# Side-chain swaps in a minibinder against pseudouridine synthase

The starting design was a 65-residue, three-helix minibinder that laid its first two helices against a pseudouridine synthase from Gammaproteobacteria.

Target sequence: AGQEMSKTYHAIVRGWREEAGELDYALKVELDKIADKFASQEKEAQDAITLYKPLAKVEVPYSTGKFPTTRYGLMELKPKTGRKHQLRRHMAHLRHPIVGDTTHGDGKHNKLFREEFDAPRLLLHASELRFVHPYTQQEVVIRA

Starting binder: SSSILELIIPLFKSLRGARRFVELQIGLLRDKIRRGNDTEEVRRQLREAEEILEEIIREERRRRR

A model of the two together, with the target as the first chain:
């Protein structure tokens, strides 16, 4: 069941990372504000696993802090589980928040991309879905 | 596997923004070469960035038609 489908995403994240890896870090269930009023105060984490692979290191000659330039990375992300906002939360946990994320990200970087690159949105793209068709047993690849 | 060329346009969701970003990267790579950091890796990255820019320009023309 866990390997019936393979999903690949790409993102622009803050900072540079050298190594590909696997983040196995459980995520607490996030309830909407209306549901929170009636929900139990105990929030149990659910298993969450994301494979990440740095593809490129980039730098822009704009300051977002102490340095005259700012570093960003292009990441390939493959979630092995499907928790709410998993990629956004996992990348923020690694201290590589996705650019454009207003909940889990960093406003300075979001502002830079909005103003300099006409990108006022989450820079996360669902690139590919792979699965084995249950009747033909052939691999299906959908790219967007 | 997907090339970086195939990622920039859908990732930015803005041809204007993607173009500006790639043009900036081309400028930075050319500056590296001018300053003496003229390696095969830097030249490879520059050719890739230039190919990405050509694709962006082609897509801009396609959308204006």
């Amino acid at each position: 069941a866990g390997q019936e489908m393979s999903k690949t995403y790409h993102a622009i994240v803050r900072g540079w990372r050298e190594e590909a890896g696997e983040l196995d870090y459980a995520l607490k269930v996030e309830l909407d504000k209306i549901a929170d009023k009636f929900a139990s105060q105990e929030k149990e984490a659910q298993d969450a696993i994301t494979l990440y692979k740095p593809l490129a290191k980039v730098e822009v000659p704009y300051s977002t802090g102490k340095f005259p330039t700012t570093r960003y990375g292009l990441m390939e992300l493959k979630p092995k589980t499907g928790r709410k906002h998993q990629l956004r939360r996992h990348m923020a946990h690694l201290r590589h928040p996705i650019v454009g994320d207003t909940t889990h990200g960093d406003g300075k970087h979001n502002k830079l991309f909005r103003e300099e690159f006409d990108a006022p949105r989450l820079l996360l793209h669902a690139s590919e879905l792979r699965f084995v068709h249950p009747y033909t047993q052939q691999e299906v690849v959908i790219r967007a | 596997s997907s090339s970086i060329l195939e990622l920039i346009i859908p990732l930015f969701k803005s041809l204007r923004g993607a173009r500006r970003f790639v043009e900036l990267q081309i400028g930075l790579l050319r500056d590296k070469i001018r300053r003496g950091n003229d390696t095969e890796e830097v030249r490879r990255q520059l050719r890739e960035a230039e190919e990405i820019l050509e694709e962006i320009i082609r897509e801009e023309r396609r959308r204006r038609r």

All structures and binding effects here were computed, and none were measured.

Helix 1 of the binder lay across the target's strands, with its L11 against target A11, I12, L124 and H125. Binder F12 met target F113, F117 and A119. From helix 2, binder R20, F21 and L24 surrounded target F117, while binder Q25 reached the backbone of target E59.

Each variant was compared with the parent, the best design up to that point. Swaps always refer to the binder.

## L7T and F12V

Predicted affinity was compromised by L7T with F12V. In helix 1, binder T7 still touched target H10 and L74. Binder V12 kept the backbone hydrogen bond to target R121 but lost target F113, F117 and A119. Valine was probably too short to replace the ring, though the swaps were not separated.

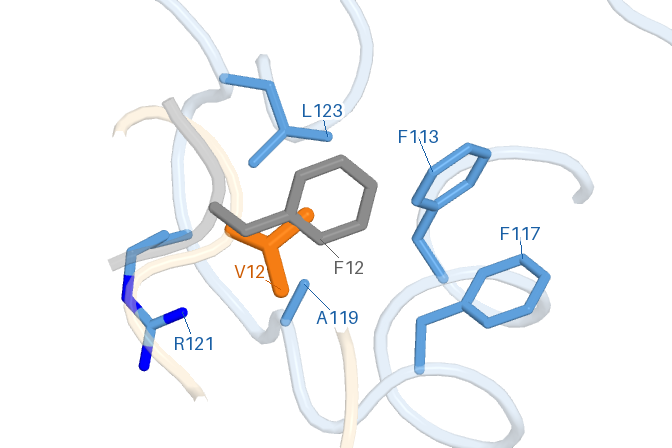
F12V near target F113, F117, A119 and R121, with the old side chain gray, the new one orange and target residues blue. Here and below, any dashes link polar atoms that lie close in one sampled model; only those that persist from model to model count as bonds in the text.

## Q25R and I57E

Q25R with I57E seemed unfavorable to predicted binding. Binder Q25 had hydrogen-bonded to the backbone of target E59, whereas the longer arginine bonded to that of target K57, perhaps a poorer fit along this strand. Binder position 57, in helix 3, made no lasting contact in either form.

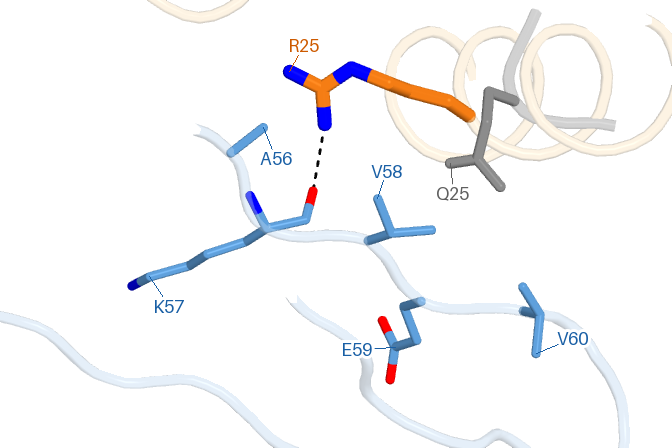
Q25R beside target K57, V58 and E59.

## L11A and Q25Y

Modelled engagement of the target by the L11A, Q25Y variant waned sharply. The binder shifted, and its A11 touched only target L123 in place of leucine's broad patch. Binder Y25 rested against target A56 and V58, without the bond to target E59. Either loss could have unseated the helices.

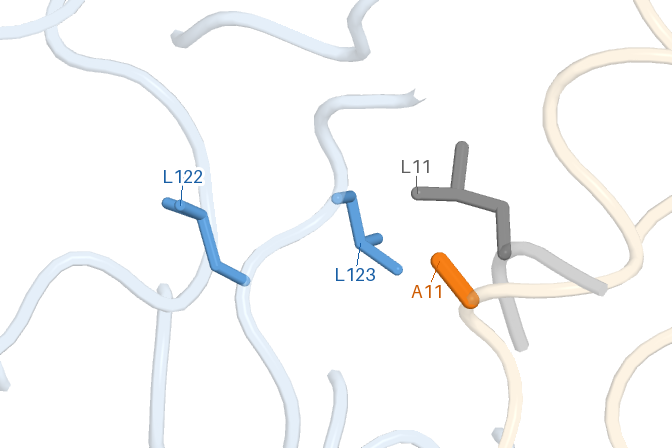
L11A near target L122 and L123, with the old binder overlaid on the new pose.

## L11D and G17M

As far as predicted binding went, L11D with G17M was highly detrimental. The variant could not be placed reliably, so its contacts were unknown. Aspartate brought charge to a largely nonpolar site, and methionine added bulk in helix 2 where binder G17 had only grazed target F117 and D118. Both were plausible liabilities.

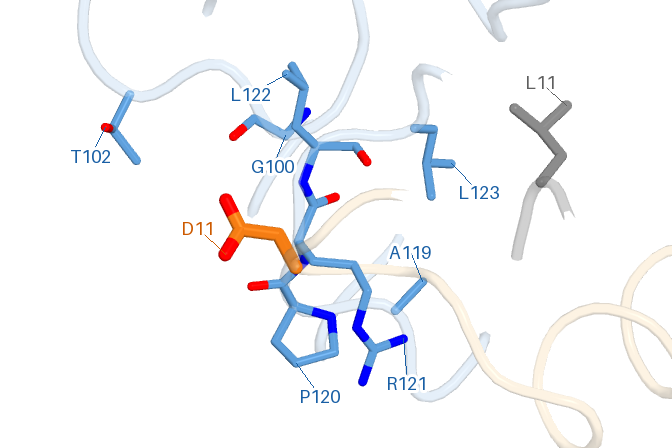
L11D near target R121, L122 and L123, overlaid on the parent's pose.

## R20Y and Q25Y

R20Y with Q25Y was predicted to make the binder far less potent than the parent, and its position became uncertain. Binder R20 had formed a salt bridge with target E116 and a hydrogen bond with target Y62. Tyrosine could not supply that charge, and a second ring may have disrupted the binder's bond to target E59.

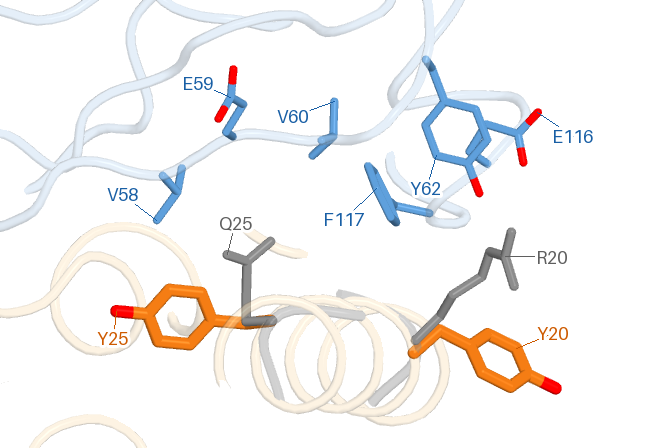
R20Y and Q25Y near target E59, Y62, E116 and F117, overlaid on the parent's pose.

## S2I and I57R

With S2I and I57R made, the binder was expected to grip about as tightly as the parent. Near the binder's N-terminus, isoleucine added a contact with target H10 that serine had lacked, apparently too peripheral to matter. Binder position 57 again found no steady partner.

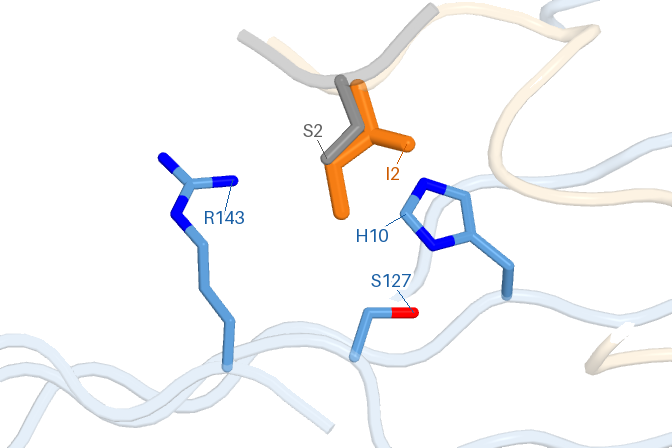
S2I near target H10, S127 and R143.

## I4G and F21L

Predicted affinity was essentially unaltered by I4G with F21L. Glycine gave up binder I4's contact with target L74, and binder L21 kept target F117 but lost target V58. Binder L11 and F12 gained contacts with target H10 and I12, respectively, which may have compensated.

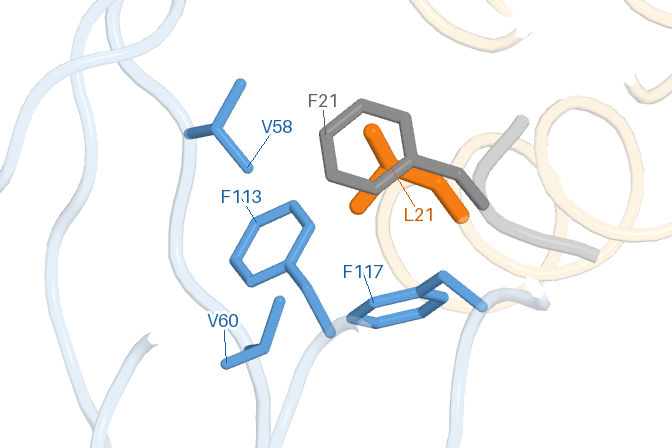
F21L among target V58, V60, F113 and F117.

## I4F and L11W

I4F with L11W seemed strongly unfavorable to predicted binding. Binder F4 added target A56. Binder W11 added target H10, L74 and L123 but lost target L124, while binder P10 left target H125. The larger rings touched more residues, yet may have kept helix 1 from seating properly.

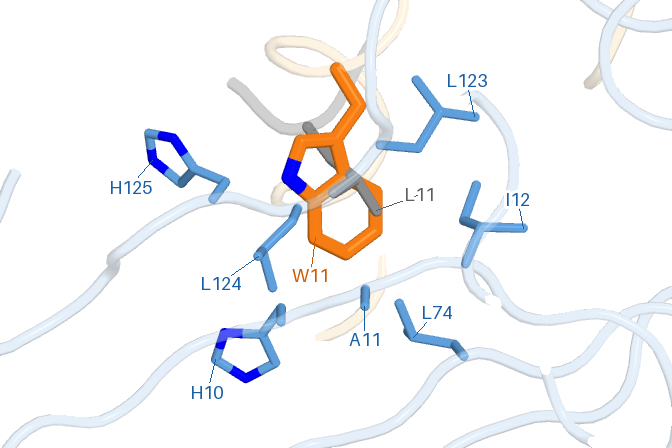
L11W among target H10, A11, I12, L74, L123 and H125.

## R20Y and F21I

Computed engagement by the R20Y, F21I variant fell steeply, leaving no dependable binding geometry. Both original residues had leaned against target F117. Since leucine had been tolerated at binder position 21, suspicion fell on the loss of arginine, although isoleucine branches closer to the backbone and could also have fitted badly.

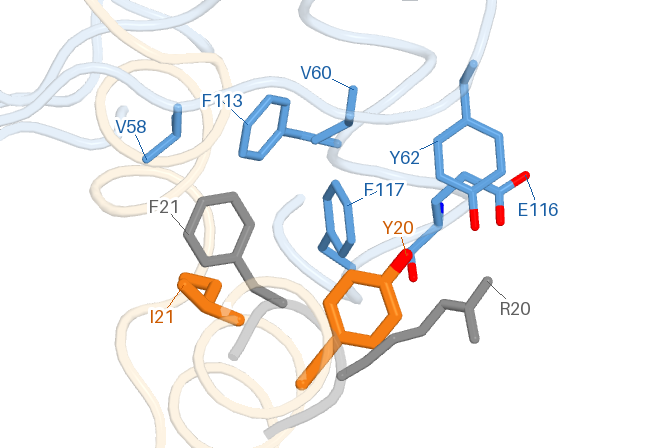
R20Y and F21I near target V58, Y62, E116 and F117, overlaid on the parent's pose.

## S14N and G17L

For predicted binding, S14N with G17L was severely detrimental, and the complex could not be modelled with confidence. Binder S14, in the loop after helix 1, had hydrogen-bonded to target D118. Both replacements tried at binder G17 were bulky and accompanied large losses, suggesting little room there, though neither came alone.

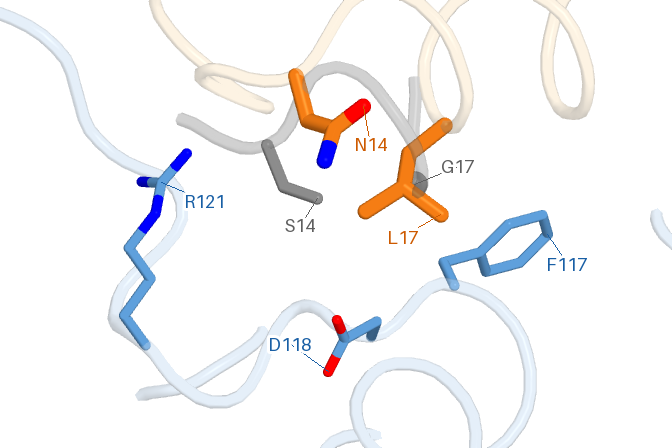
G17L and S14N near target F117, D118 and R121.

## I4G and R16K

I4G with R16K left the binder about as potent as the parent in the prediction. Binder G4 only brushed target L55 and L74. In helix 2, lysine failed to keep binder R16's salt bridge with target D118, while binder F12 gained target I12. Neither original side chain appeared essential.

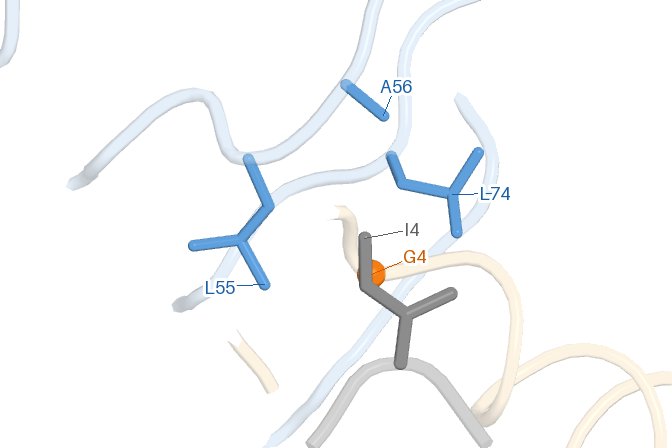
I4G near target L55, A56 and L74.

## P10K and Q25D

Once P10K and Q25D were made, the binder was expected to grip far more tightly, and this variant became the parent. In helix 1, binder K10 kept proline's contact with target H125 and reached target A144, hydrogen-bonding to its backbone. Binder D25 retained the bond to the backbone of target E59 and added contact with target V58.

Binder F21 also gained target Y72, and binder L28 gained target V60. Lysine's reach and aspartate's shortness may have let both helices settle closer, but the credit belonged to the pair.

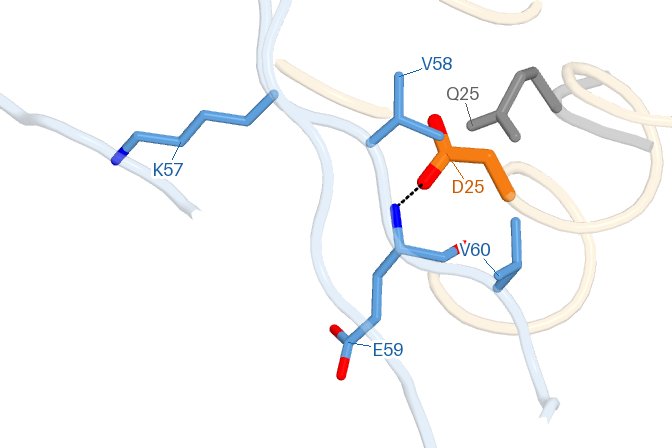
Q25D beside target K57, V58, E59 and V60.

## L7M and R20L

Predicted affinity was badly compromised by L7M with R20L. Binder M7 kept target H10 and added target L74. Binder L20 still touched target F117 but could not hydrogen-bond to target Y62. Given the earlier tyrosine variants, losing arginine's long, charged side chain was the likelier cause.

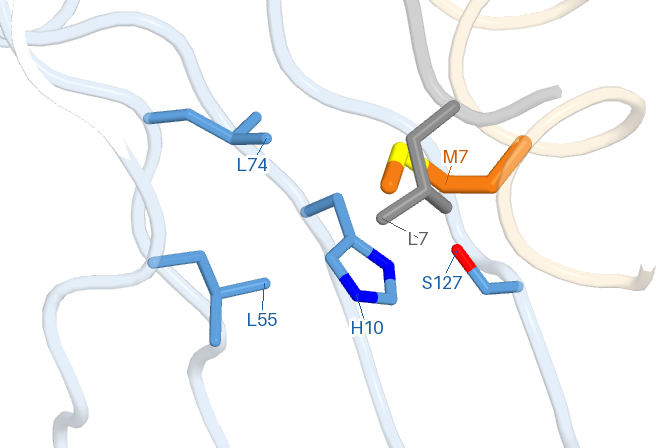
L7M near target H10, L55, L74 and S127.

## L11A and R20V

L11A with R20V seemed very unfavorable to predicted binding, and no trustworthy placement emerged. The parent's L11 had spanned target A11, I12 and L123 to H125, and its R20 had reached target Y62 and F117. Shortening both probably weakened the footing of both helices.

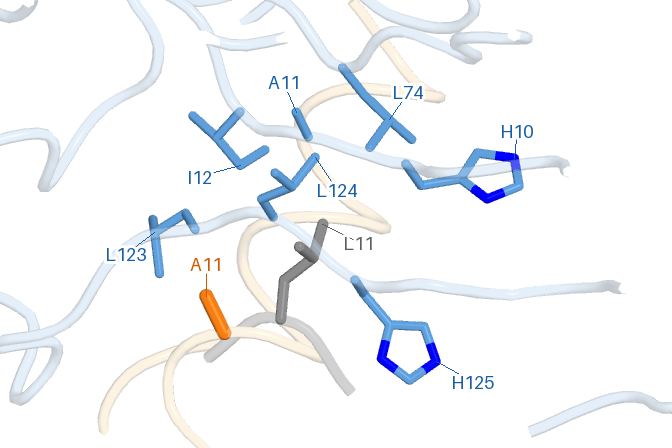
L11A near target A11, I12, L123, L124 and H125, overlaid on the parent's pose.

## I8L and L24A

Modelled engagement by the I8L, L24A variant intensified, and it became the parent. In helix 1, binder L8 skimmed target I12, where isoleucine had made no steady contact. Binder A24 kept target F117 and exchanged target P61 and Y62 for target V60.

Binder R20 lost its hydrogen bond to target Y62, so that bond was evidently dispensable. Alanine may have eased crowding, but the contacts did not clearly explain the gain or divide it between the swaps.

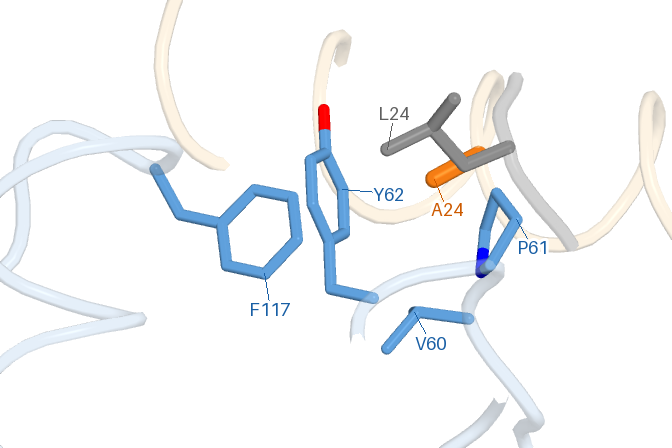
L24A near target V60, P61, Y62 and F117.

## F12Y and S14E

In terms of predicted binding, F12Y with S14E was highly detrimental, with no credible docked arrangement. Tyrosine added a hydroxyl to a ring that had sat among nonpolar target F113, F117 and A119. Glutamate replaced binder S14's hydrogen-bonding hydroxyl with a negative charge near target D118. Either mismatch might have sufficed.

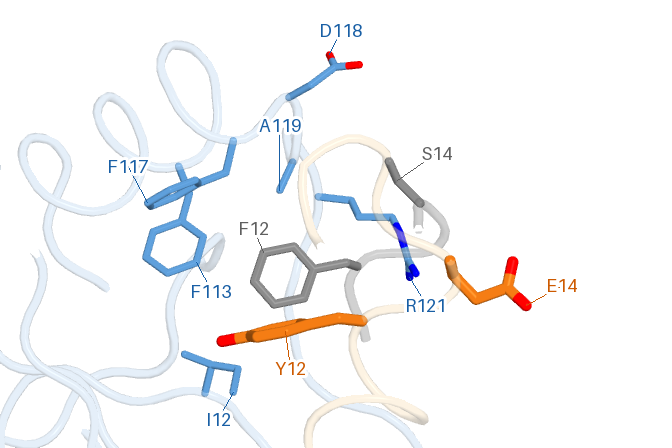
F12Y and S14E near target F113, F117, D118 and A119.

## F21Y and E41Y

F21Y with E41Y was predicted to render the binder much less potent, and its placement was unresolved. The parent's F21 had nestled among target V58, V60, Y72, F113 and F117, where a hydroxyl might have been hard to accommodate. Binder E41, in helix 3, had no persistent target contact, though an effect on the fold remained possible.

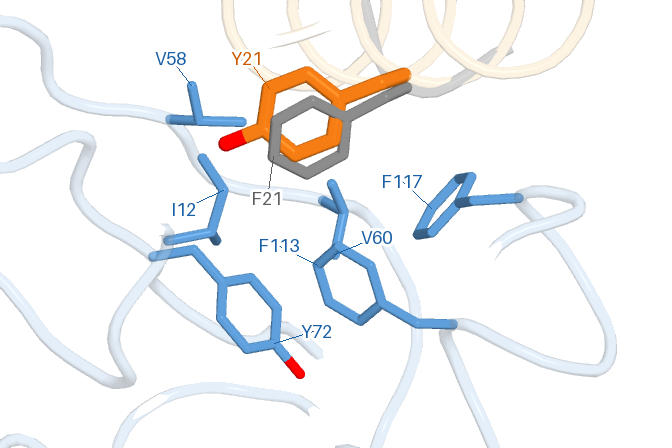
F21Y among target V58, V60, Y72, F113 and F117, overlaid on the parent's pose.

## What the target wants from a binder

The best design carried I8L, P10K, L24A and Q25D. Its interface was modelled with confidence, and its predicted binding was far better than that of the start.

Final binder: SSSILELLIKLFKSLRGARRFVEADIGLLRDKIRRGNDTEEVRRQLREAEEILEEIIREERRRRR

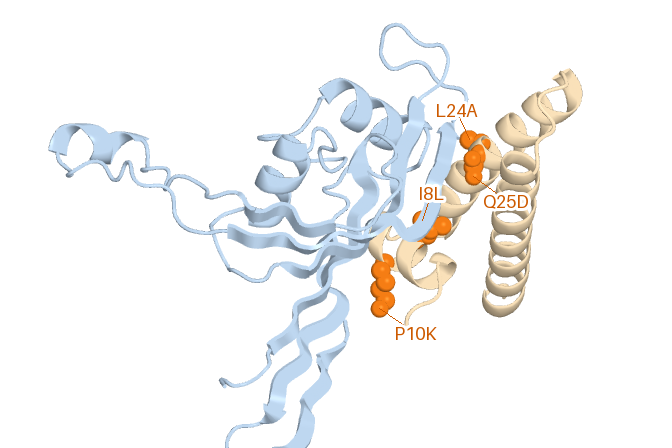
The final complex, with the target pale blue, the binder pale orange and side chains changed from the start as orange spheres.

Because swaps came in pairs, preferences at single positions remained inferences. The predictions favored a nonpolar core, with binder L11 against the target's strands and binder F12 and F21 around target F113 and F117. Leucine was also tolerated at binder position 21 in the starting background.

Around that core, they favored binder R20, which finally bonded to both the side chain and backbone of target E116, and small residues at binder positions 14 and 17, near target D118. They also favored binder K10 reaching target A144 together with binder D25 at the backbone of target E59, and binder A24 together with L8. Binder L28 and K32 extended the final interface along target E59 to P61. Binder positions 2, 4 and 16 appeared more forgiving.

The predictions argued against shrinking, enlarging or charging binder L11, shrinking F12, adding hydroxyls to F12 or F21, and replacing R20 with an uncharged residue. They likewise disfavored larger side chains at binder positions 14, 17 and 25.